The target was adenosylmethionine decarboxylase from Chloroflexota, an enzyme of polyamine synthesis. Its sequence, possibly a single domain, was: MHLVIDGHDCDTKILQNQKLITTFLEELPNKIGMSKLMSPKVNKYAAKNEEDWGISGFVIIAESHISVHTFPARKYINIDVFSCKNFNVKEIISEVKKYFKLKNVKYWKINRGINTISTNNSNQSLE

The binder was a nanobody, numbered here sequentially along its chain, and it began as: QVQLQESGGGLVQAGGSLRLSCAASGNLSSIDRMGWYRQAPGKEREFVAAIFDDGKTNYADSVKGRFTISRDNAKNTVYLQMNSLKPEDTAVYYCASGAGDYWGQGTQVTVSS

Here is the predicted structure of the unmutated complex.
């Protein structure tokens, strides 16, 4: 299952908080019942376009990953949660809102991985 | 609360140099990115340069190779070394923190032809 999350109208100070982003990537795997394979990697990104600078981070979990990209000048955050296993989407959205104090959240879930190669091909016939 | 104070502006001839300083004071618990912006009369404020606390930098194309941003984290001060100045660099120069969370009052730079 692949959950993609957009946060809009974010608090710019929160989006610049590298410690908070690192803590989120450290703690979220345990909350979704998954083990980290590494310590989170979090870097500042100066960007060529002044509006696109921010903080980017990820952590690898088992056969999956969690990533975060912030865009403080755009008041925008995106978060990817990919796992070969199913996870509680509502719980993850609740945690993400709590960590980043998000009010304007959109998300999409995409079935990928082992579940899409079952004997049922309905998830593979998209344009 | 963070206060930003610019200094080092003035009048200079084309081809000359100036060094701007921006001193930060107040609650400095998280000033990771500092930047310089400028506004010429009748124009919108534009990005000049930025520097992170780890030394990563970014510059507007119009100033690359002429301007150098630097910082002294121990003094909580950011500098803009402006070389090969042109009349089109004439503006009020502002120091800002983060995504424009805090702004200084500005310092005038005037480049005569």
């Amino acid at each position: 299952m692949h959950l993609v999350i957009d946060g809009h109208d974010c608090d710019t100070k929160i989006l610049q908080n590298q410690k908070l982003i690192t803590t989120f990537l450290e703690e979220l795997p345990n909350k979704i019942g998954m083990s980290k394979l590494m310590s989170p990697k979090v870097n500042k990104y100066a960007a060529k376009n002044e509006e696109d600078w921010g903080i980017s981070g990820f952590v690898i979990i088992a056969e999956s990953h969690i990533s975060v990209h912030t865009f403080p000048a755009r008041k925008y955050i995106n978060i990817d949660v990919f796992s070969c296993k199913n996870f509680n989407v509502k719980e993850i959205i609740s945690e993400v809102k709590k960590y980043f104090k998000l009010k304007n959240v959109k998300y999409w879930k995409i079935n990928r991985g082992i579940n899409t190669i079952s004997t049922n091909n309905s998830n593979q016939s998209l344009e | 609360q963070v206060q930003l104070q610019e200094s080092g502006g003035g009048l200079v001839q084309a081809g000359g140099s100036l060094r701007l300083s921006c001193a930060a004071s107040g609650n400095l618990s998280s000033i990771d990115r500092m930047g310089w912006y400028r506004q010429a009369p009748g124009k919108e404020r534009e990005f000049v340069a930025a520097i992170f606390d780890d030394g990563k930098t970014n510059y507007a194309d119009s100033v690359k190779g002429r301007f150098t941003i630097s910082r002294d984290n121990a003094k909580n001060t950011v500098y803009l070394q402006m070389n090969s100045l042109k009349p089109e660099d004439t503006a009020v120069y502002y120091c800002a923190s983060g995504a424009g969370d805090y702004w200084g009052q500005g310092t005038q730079v005037t480049v005569s032809s």

The target's site included strand residues K44, Y45, A46 and W53, a loop running through A47 to E50, and helical residues T12, K13, Q16 and P72. Changes in binding came from a model's assessment of each predicted complex, so neither structures nor outcomes were measured. Each variant was made from, and compared with, the best design so far, called the working design. Substitution positions always refer to the binder.

## Variant 1: positions 53 and 54

The substitutions were D to R at position 53 and D to G at position 54, in CDR2. D53 had formed a salt bridge with target K44, which D54 only grazed. Predicted affinity was far lower, and no reliable pose emerged. Arginine may have repelled the lysine, though the glycine could also have contributed.

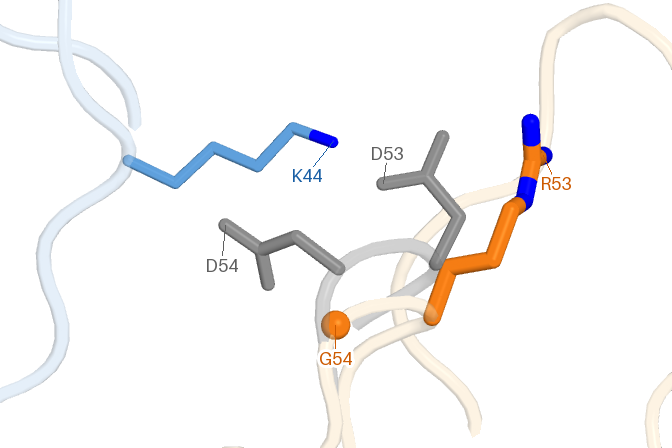
D to R at position 53 and D to G at position 54 near target K44, with old side chains gray, new ones orange and target residues blue. The close-ups each come from a single predicted structure, whose polar contacts are dashed; only those that persist from model to model count as bonds in the text.

## Variant 2: positions 98 and 99

CDR3 received G to M at position 98 and A to K at position 99. G98 had brushed target Q16 and W53, while A99 rested against T12, W53 and P72. This was a much poorer predicted binder, with no dependable placement. Two long side chains probably overfilled a snug space.

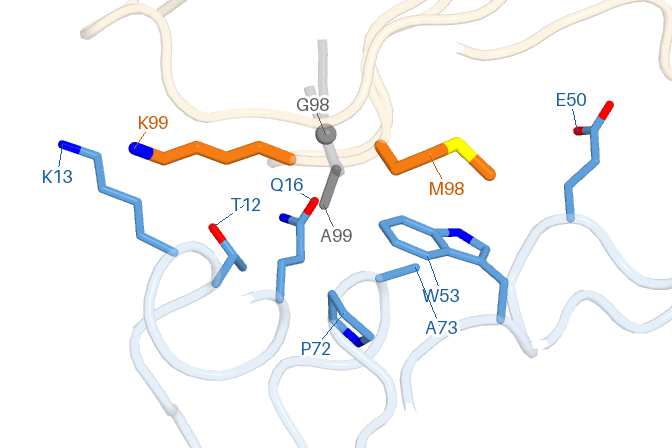
G to M at position 98 and A to K at position 99, near target T12, Q16, W53 and P72.

## Variant 3: position 52

F to L at position 52 replaced a ring lying against target K44, Y45, A46 and W53. The predicted effect was strongly negative, and the complex could not be modelled confidently. Leucine is also hydrophobic, so the ring's size and flat shape seemed to matter.

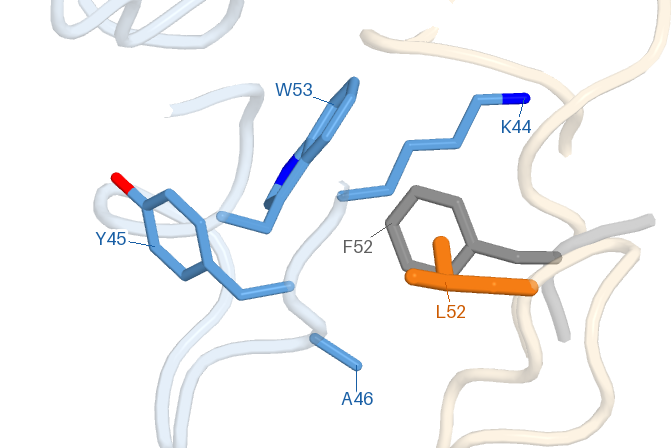
F to L at position 52, beside target K44, Y45, A46 and W53.

## Variant 4: position 57

T to V at position 57 altered a residue that scarcely reached target A46. Predicted affinity was essentially unchanged, and the threonine was kept. Valine made the same marginal contact, although binder F52 lost touch with target Y45. This position appeared peripheral.

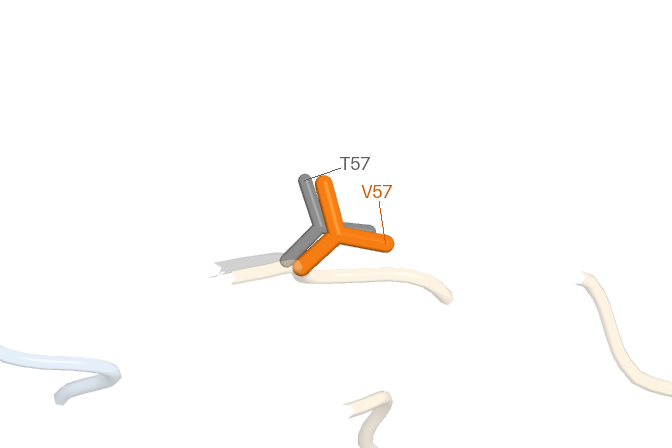
T to V at position 57, with no target residue near enough to draw.

## Variant 5: positions 58 and 102

N to E at position 58 came with Y to D at position 102. N58 had hydrogen-bonded to the backbone of target A47, and Y102 had both hydrogen-bonded to and leaned on K13. The pair was expected to hurt badly and left the pose uncertain. Glutamate lacks the amide's hydrogen-bond donor and aspartate the ring's packing surface, so either could have been responsible.

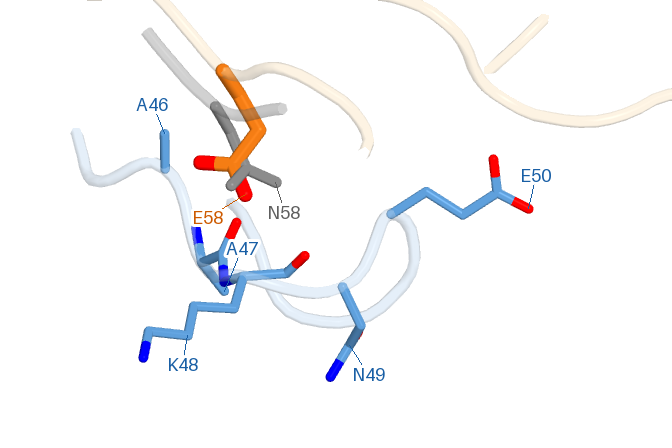
N to E at position 58, beside target residues A46 to E50.

## Variant 6: positions 32 and 99

This variant combined D to H at position 32 with A to G at position 99. D32 had touched target K44, and A99 had contacted T12, W53 and P72. Predicted affinity was lower, without a trustworthy pose. Losing the alanine's methyl group or the negative charge near K44 might explain it.

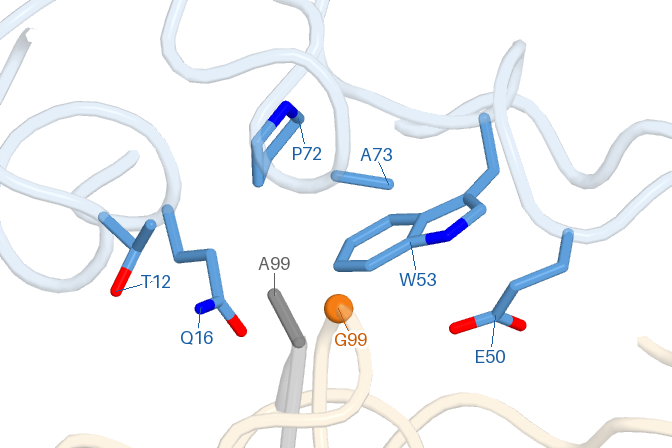
A to G at position 99, near target T12, W53 and P72.

## Variant 7: positions 52 and 101

F to S at position 52 accompanied D to H at position 101. F52 had covered target K44 to A46 and W53, while D101 hydrogen-bonded to T12 and Q16 and touched K13. The result was a far poorer predicted binder with no convincing pose. Losing the ring again was a plausible cause, leaving histidine's effect unknown.

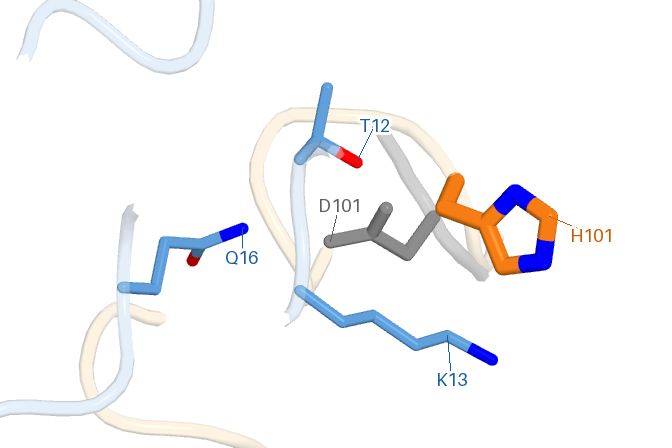
D to H at position 101, overlaid on the working design's pose near target T12, K13 and Q16.

## Variant 8: position 98

G to Y at position 98 added a side chain where glycine had only skimmed target Q16 and W53. Predicted affinity fell sharply, and the binder could not be placed reliably. Sparse contact need not mean spare room: the ring may have clashed, or the loop may have needed glycine's backbone freedom.

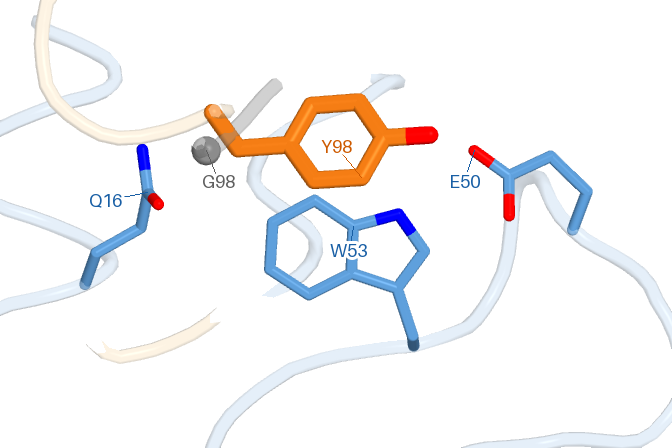
G to Y at position 98, overlaid on the working design's pose near target Q16, E50 and W53.

## Variant 9: positions 52 and 58

Here F to Y at position 52 was joined by N to Y at position 58. F52 had lain against target K44 to A46 and W53, and N58 had hydrogen-bonded to the A47 backbone. The predicted effect was heavily negative, with no settled pose. The added hydroxyl at 52 or the bulk at 58 may have fitted poorly.

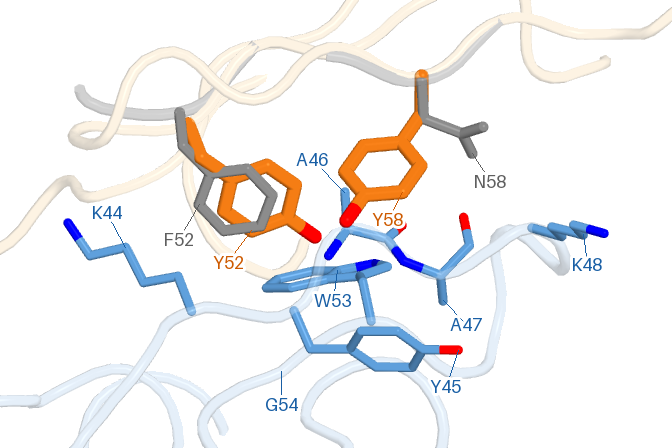
F to Y at position 52 and N to Y at position 58, overlaid on the working design's pose near target K44 to K48 and W53.

## Variant 10: positions 58 and 101

N to Q at position 58 and D to E at position 101 each lengthened a side chain by one carbon. N58 had hydrogen-bonded to the target's A47 backbone, and D101 had engaged T12, K13 and Q16. Predicted affinity was higher, and this became the working design.

Q58 kept the A47 bond and added one to target N49, while E101 preserved the aspartate's contacts. Binder F52 no longer touched target K44 or Y45. The amide's longer reach was a plausible benefit, but neither substitution was tested alone.

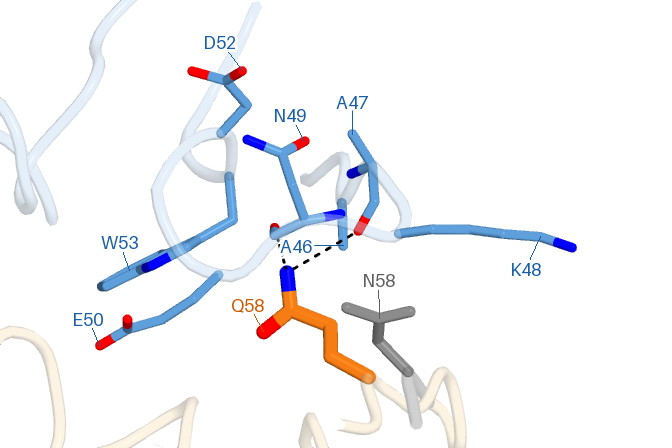
N to Q at position 58, near target A47, K48, N49 and E50.

## Variant 11: positions 54 and 56

The substitutions were D to Y at position 54 and K to F at position 56. D54 had no consistent target contact by then, and K56 just reached target K44 and A46. Together they were expected to help, and both entered the working design.

Y54 lay against target K44, and F56 spread over A46, A47 and K48. Rings can cover alanines and the hydrocarbon stems of lysines, so the pair probably added useful nonpolar contact.

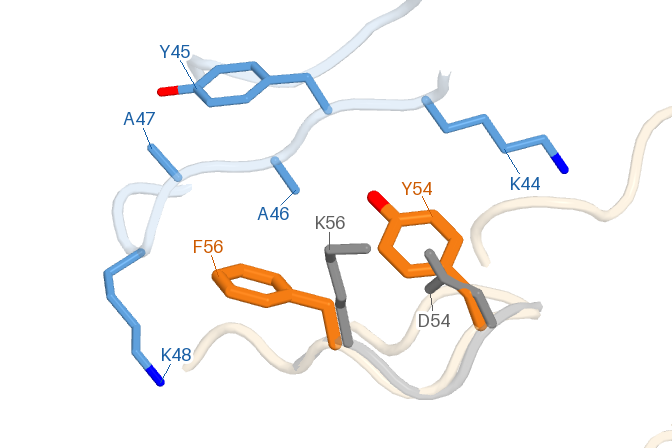
D to Y at position 54 and K to F at position 56, along target K44 to K48.

## Variant 12: position 53

D to E at position 53 lengthened the acid that formed a salt bridge with target K44. This was a poorer predicted binder. E53 only grazed the lysine, suggesting that the shorter aspartate positioned its charge more readily.

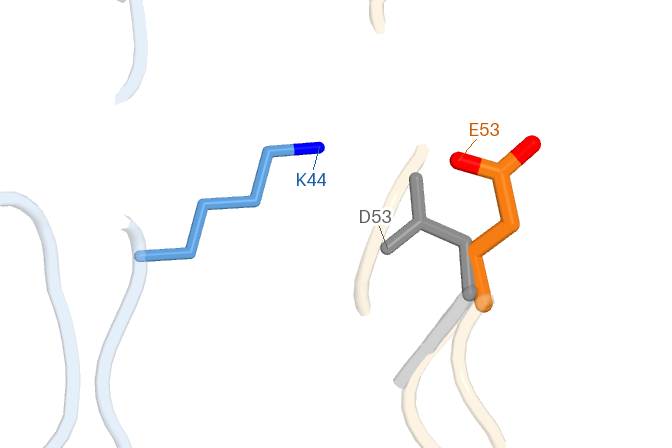
D to E at position 53, beside target K44.

## Variant 13: positions 54 and 99

Y to Q at position 54 was paired with A to T at position 99. Y54 had rested on target K44, and A99 on T12, W53 and P72. Predicted affinity was much lower.

Q54 still touched K44, T99 traded target T12 for A73, and binder F56 lost target A47 and K48. The branched threonine or the missing ring may have shifted the fit.

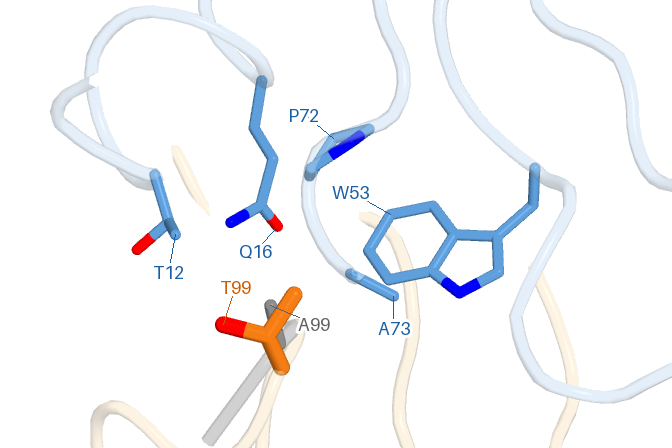
A to T at position 99, near target T12, W53, P72 and A73.

## Variant 14: positions 33 and 98

This variant carried R to H at position 33 and G to A at position 98. R33 had pressed against target W53, while G98 lightly touched Q16 and W53. The predicted effect was severely negative, and no credible pose was found. Histidine may have lacked arginine's reach, or even a methyl group at 98 may have been too much.

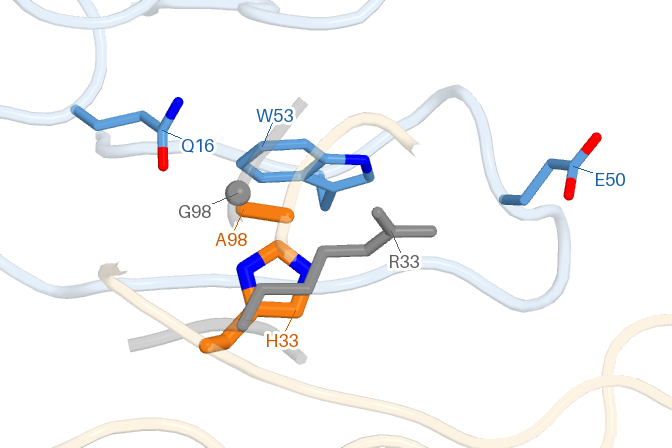
R to H at position 33 and G to A at position 98, near target Q16, E50 and W53.

## Variant 15: position 32

D to L at position 32, in CDR1, removed an acid that by then formed a salt bridge with target K44. The variant was a better predicted binder and became the working design.

L32 contacted both K44 and W53 of the target. Binder D53 added packing against K44 and Y54 gained a hydrogen bond to the target's A46 backbone, although binder Y37 lost its bond to target E50. With D53 already pairing with the lysine, nonpolar contact was probably worth more than a second acid.

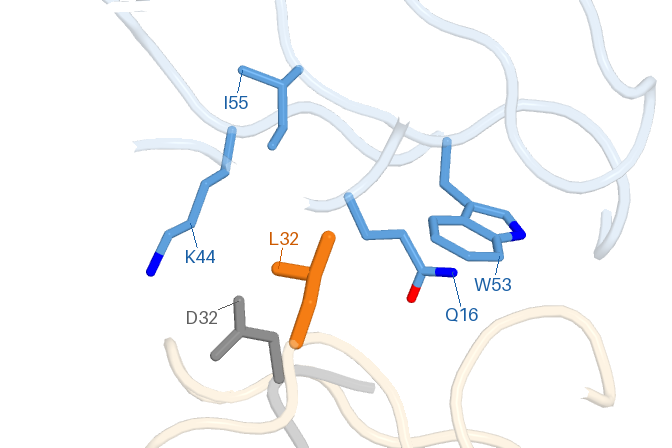
D to L at position 32, near target K44, W53 and I55.

## Variant 16: positions 53 and 102

D to E at position 53 returned, with Y to W at position 102. D53 had packed and formed a salt bridge with target K44, and Y102 had packed and hydrogen-bonded with K13. The combination was expected to hurt greatly.

This time E53 kept the salt bridge, while W102 touched K13 without a hydrogen bond. Binder L32 reached target I55, and Y54 bonded to the target's Y45 backbone. Losing the tyrosine hydroxyl may have mattered, but glutamate had already been unfavorable alone.

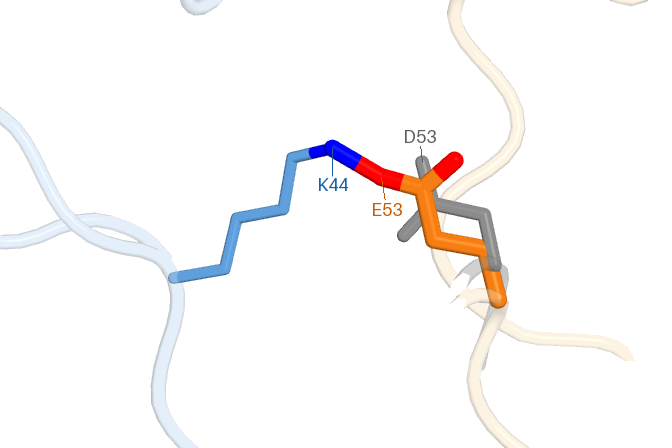
D to E at position 53, next to target K44.

## Variant 17: positions 53 and 99

D to E at position 53 was combined with A to P at position 99. D53 had paired with target K44, and A99 had sat against T12, W53 and P72. Predicted affinity was far lower.

E53 retained the salt bridge, and P99 kept alanine's contacts while adding target A73. Binder L32 and E101 gained interactions, whereas Y54 lost its bond to target A46. The contacts did not readily explain so large a drop, though proline may have strained CDR3.

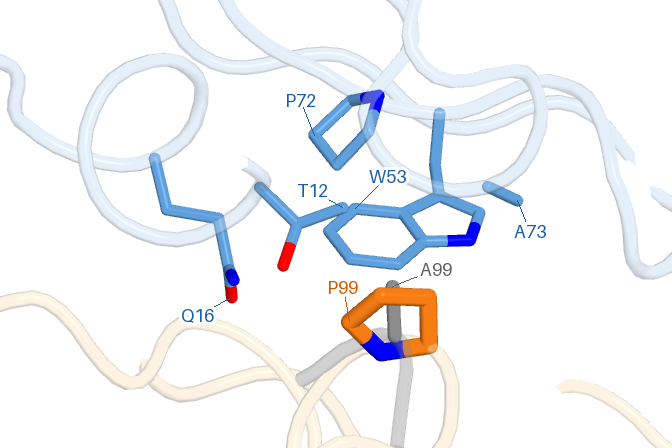
A to P at position 99, near target T12, W53, P72 and A73.

## What the predictions favored

The best design was variant 15, which carried L32, Y54, F56, Q58 and E101. It had a confidently modelled interface and far higher predicted affinity than the starting nanobody: QVQLQESGGGLVQAGGSLRLSCAASGNLSSILRMGWYRQAPGKEREFVAAIFDYGFTQYADSVKGRFTISRDNAKNTVYLQMNSLKPEDTAVYYCASGAGEYWGQGTQVTVSS

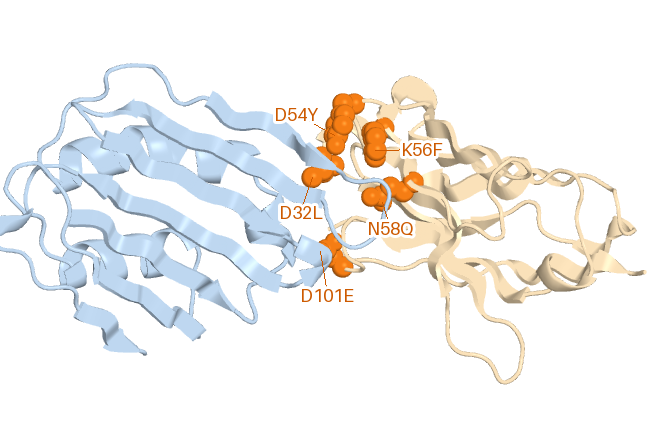
The final complex, with the target pale blue, the binder pale orange and side chains that differ from the start as orange spheres.

The predictions favored surrounding target W53 with binder L32, R33, F52 and A99. Along target K44 to K48, they favored aromatic rings at 54 and 56, introduced together, and a short acid at 53 to pair with K44. Polar contacts completed the interface: an amide at 58 for target A47 and N49, an acid at 101 for T12 and Q16, and tyrosine at 102 for K13. Framework residue F47 rested against target E50.

The clearest things to avoid, each tested alone, were leucine in place of F52, a longer acid at 53 and a bulky ring at 98. Every replacement at 33, 99 or 102 also came with lower predicted affinity, though always alongside another substitution. Overall, the predictions favored keeping G98 and A99 small and the F52 ring intact while extending nonpolar contact around target K44 to K48 and W53.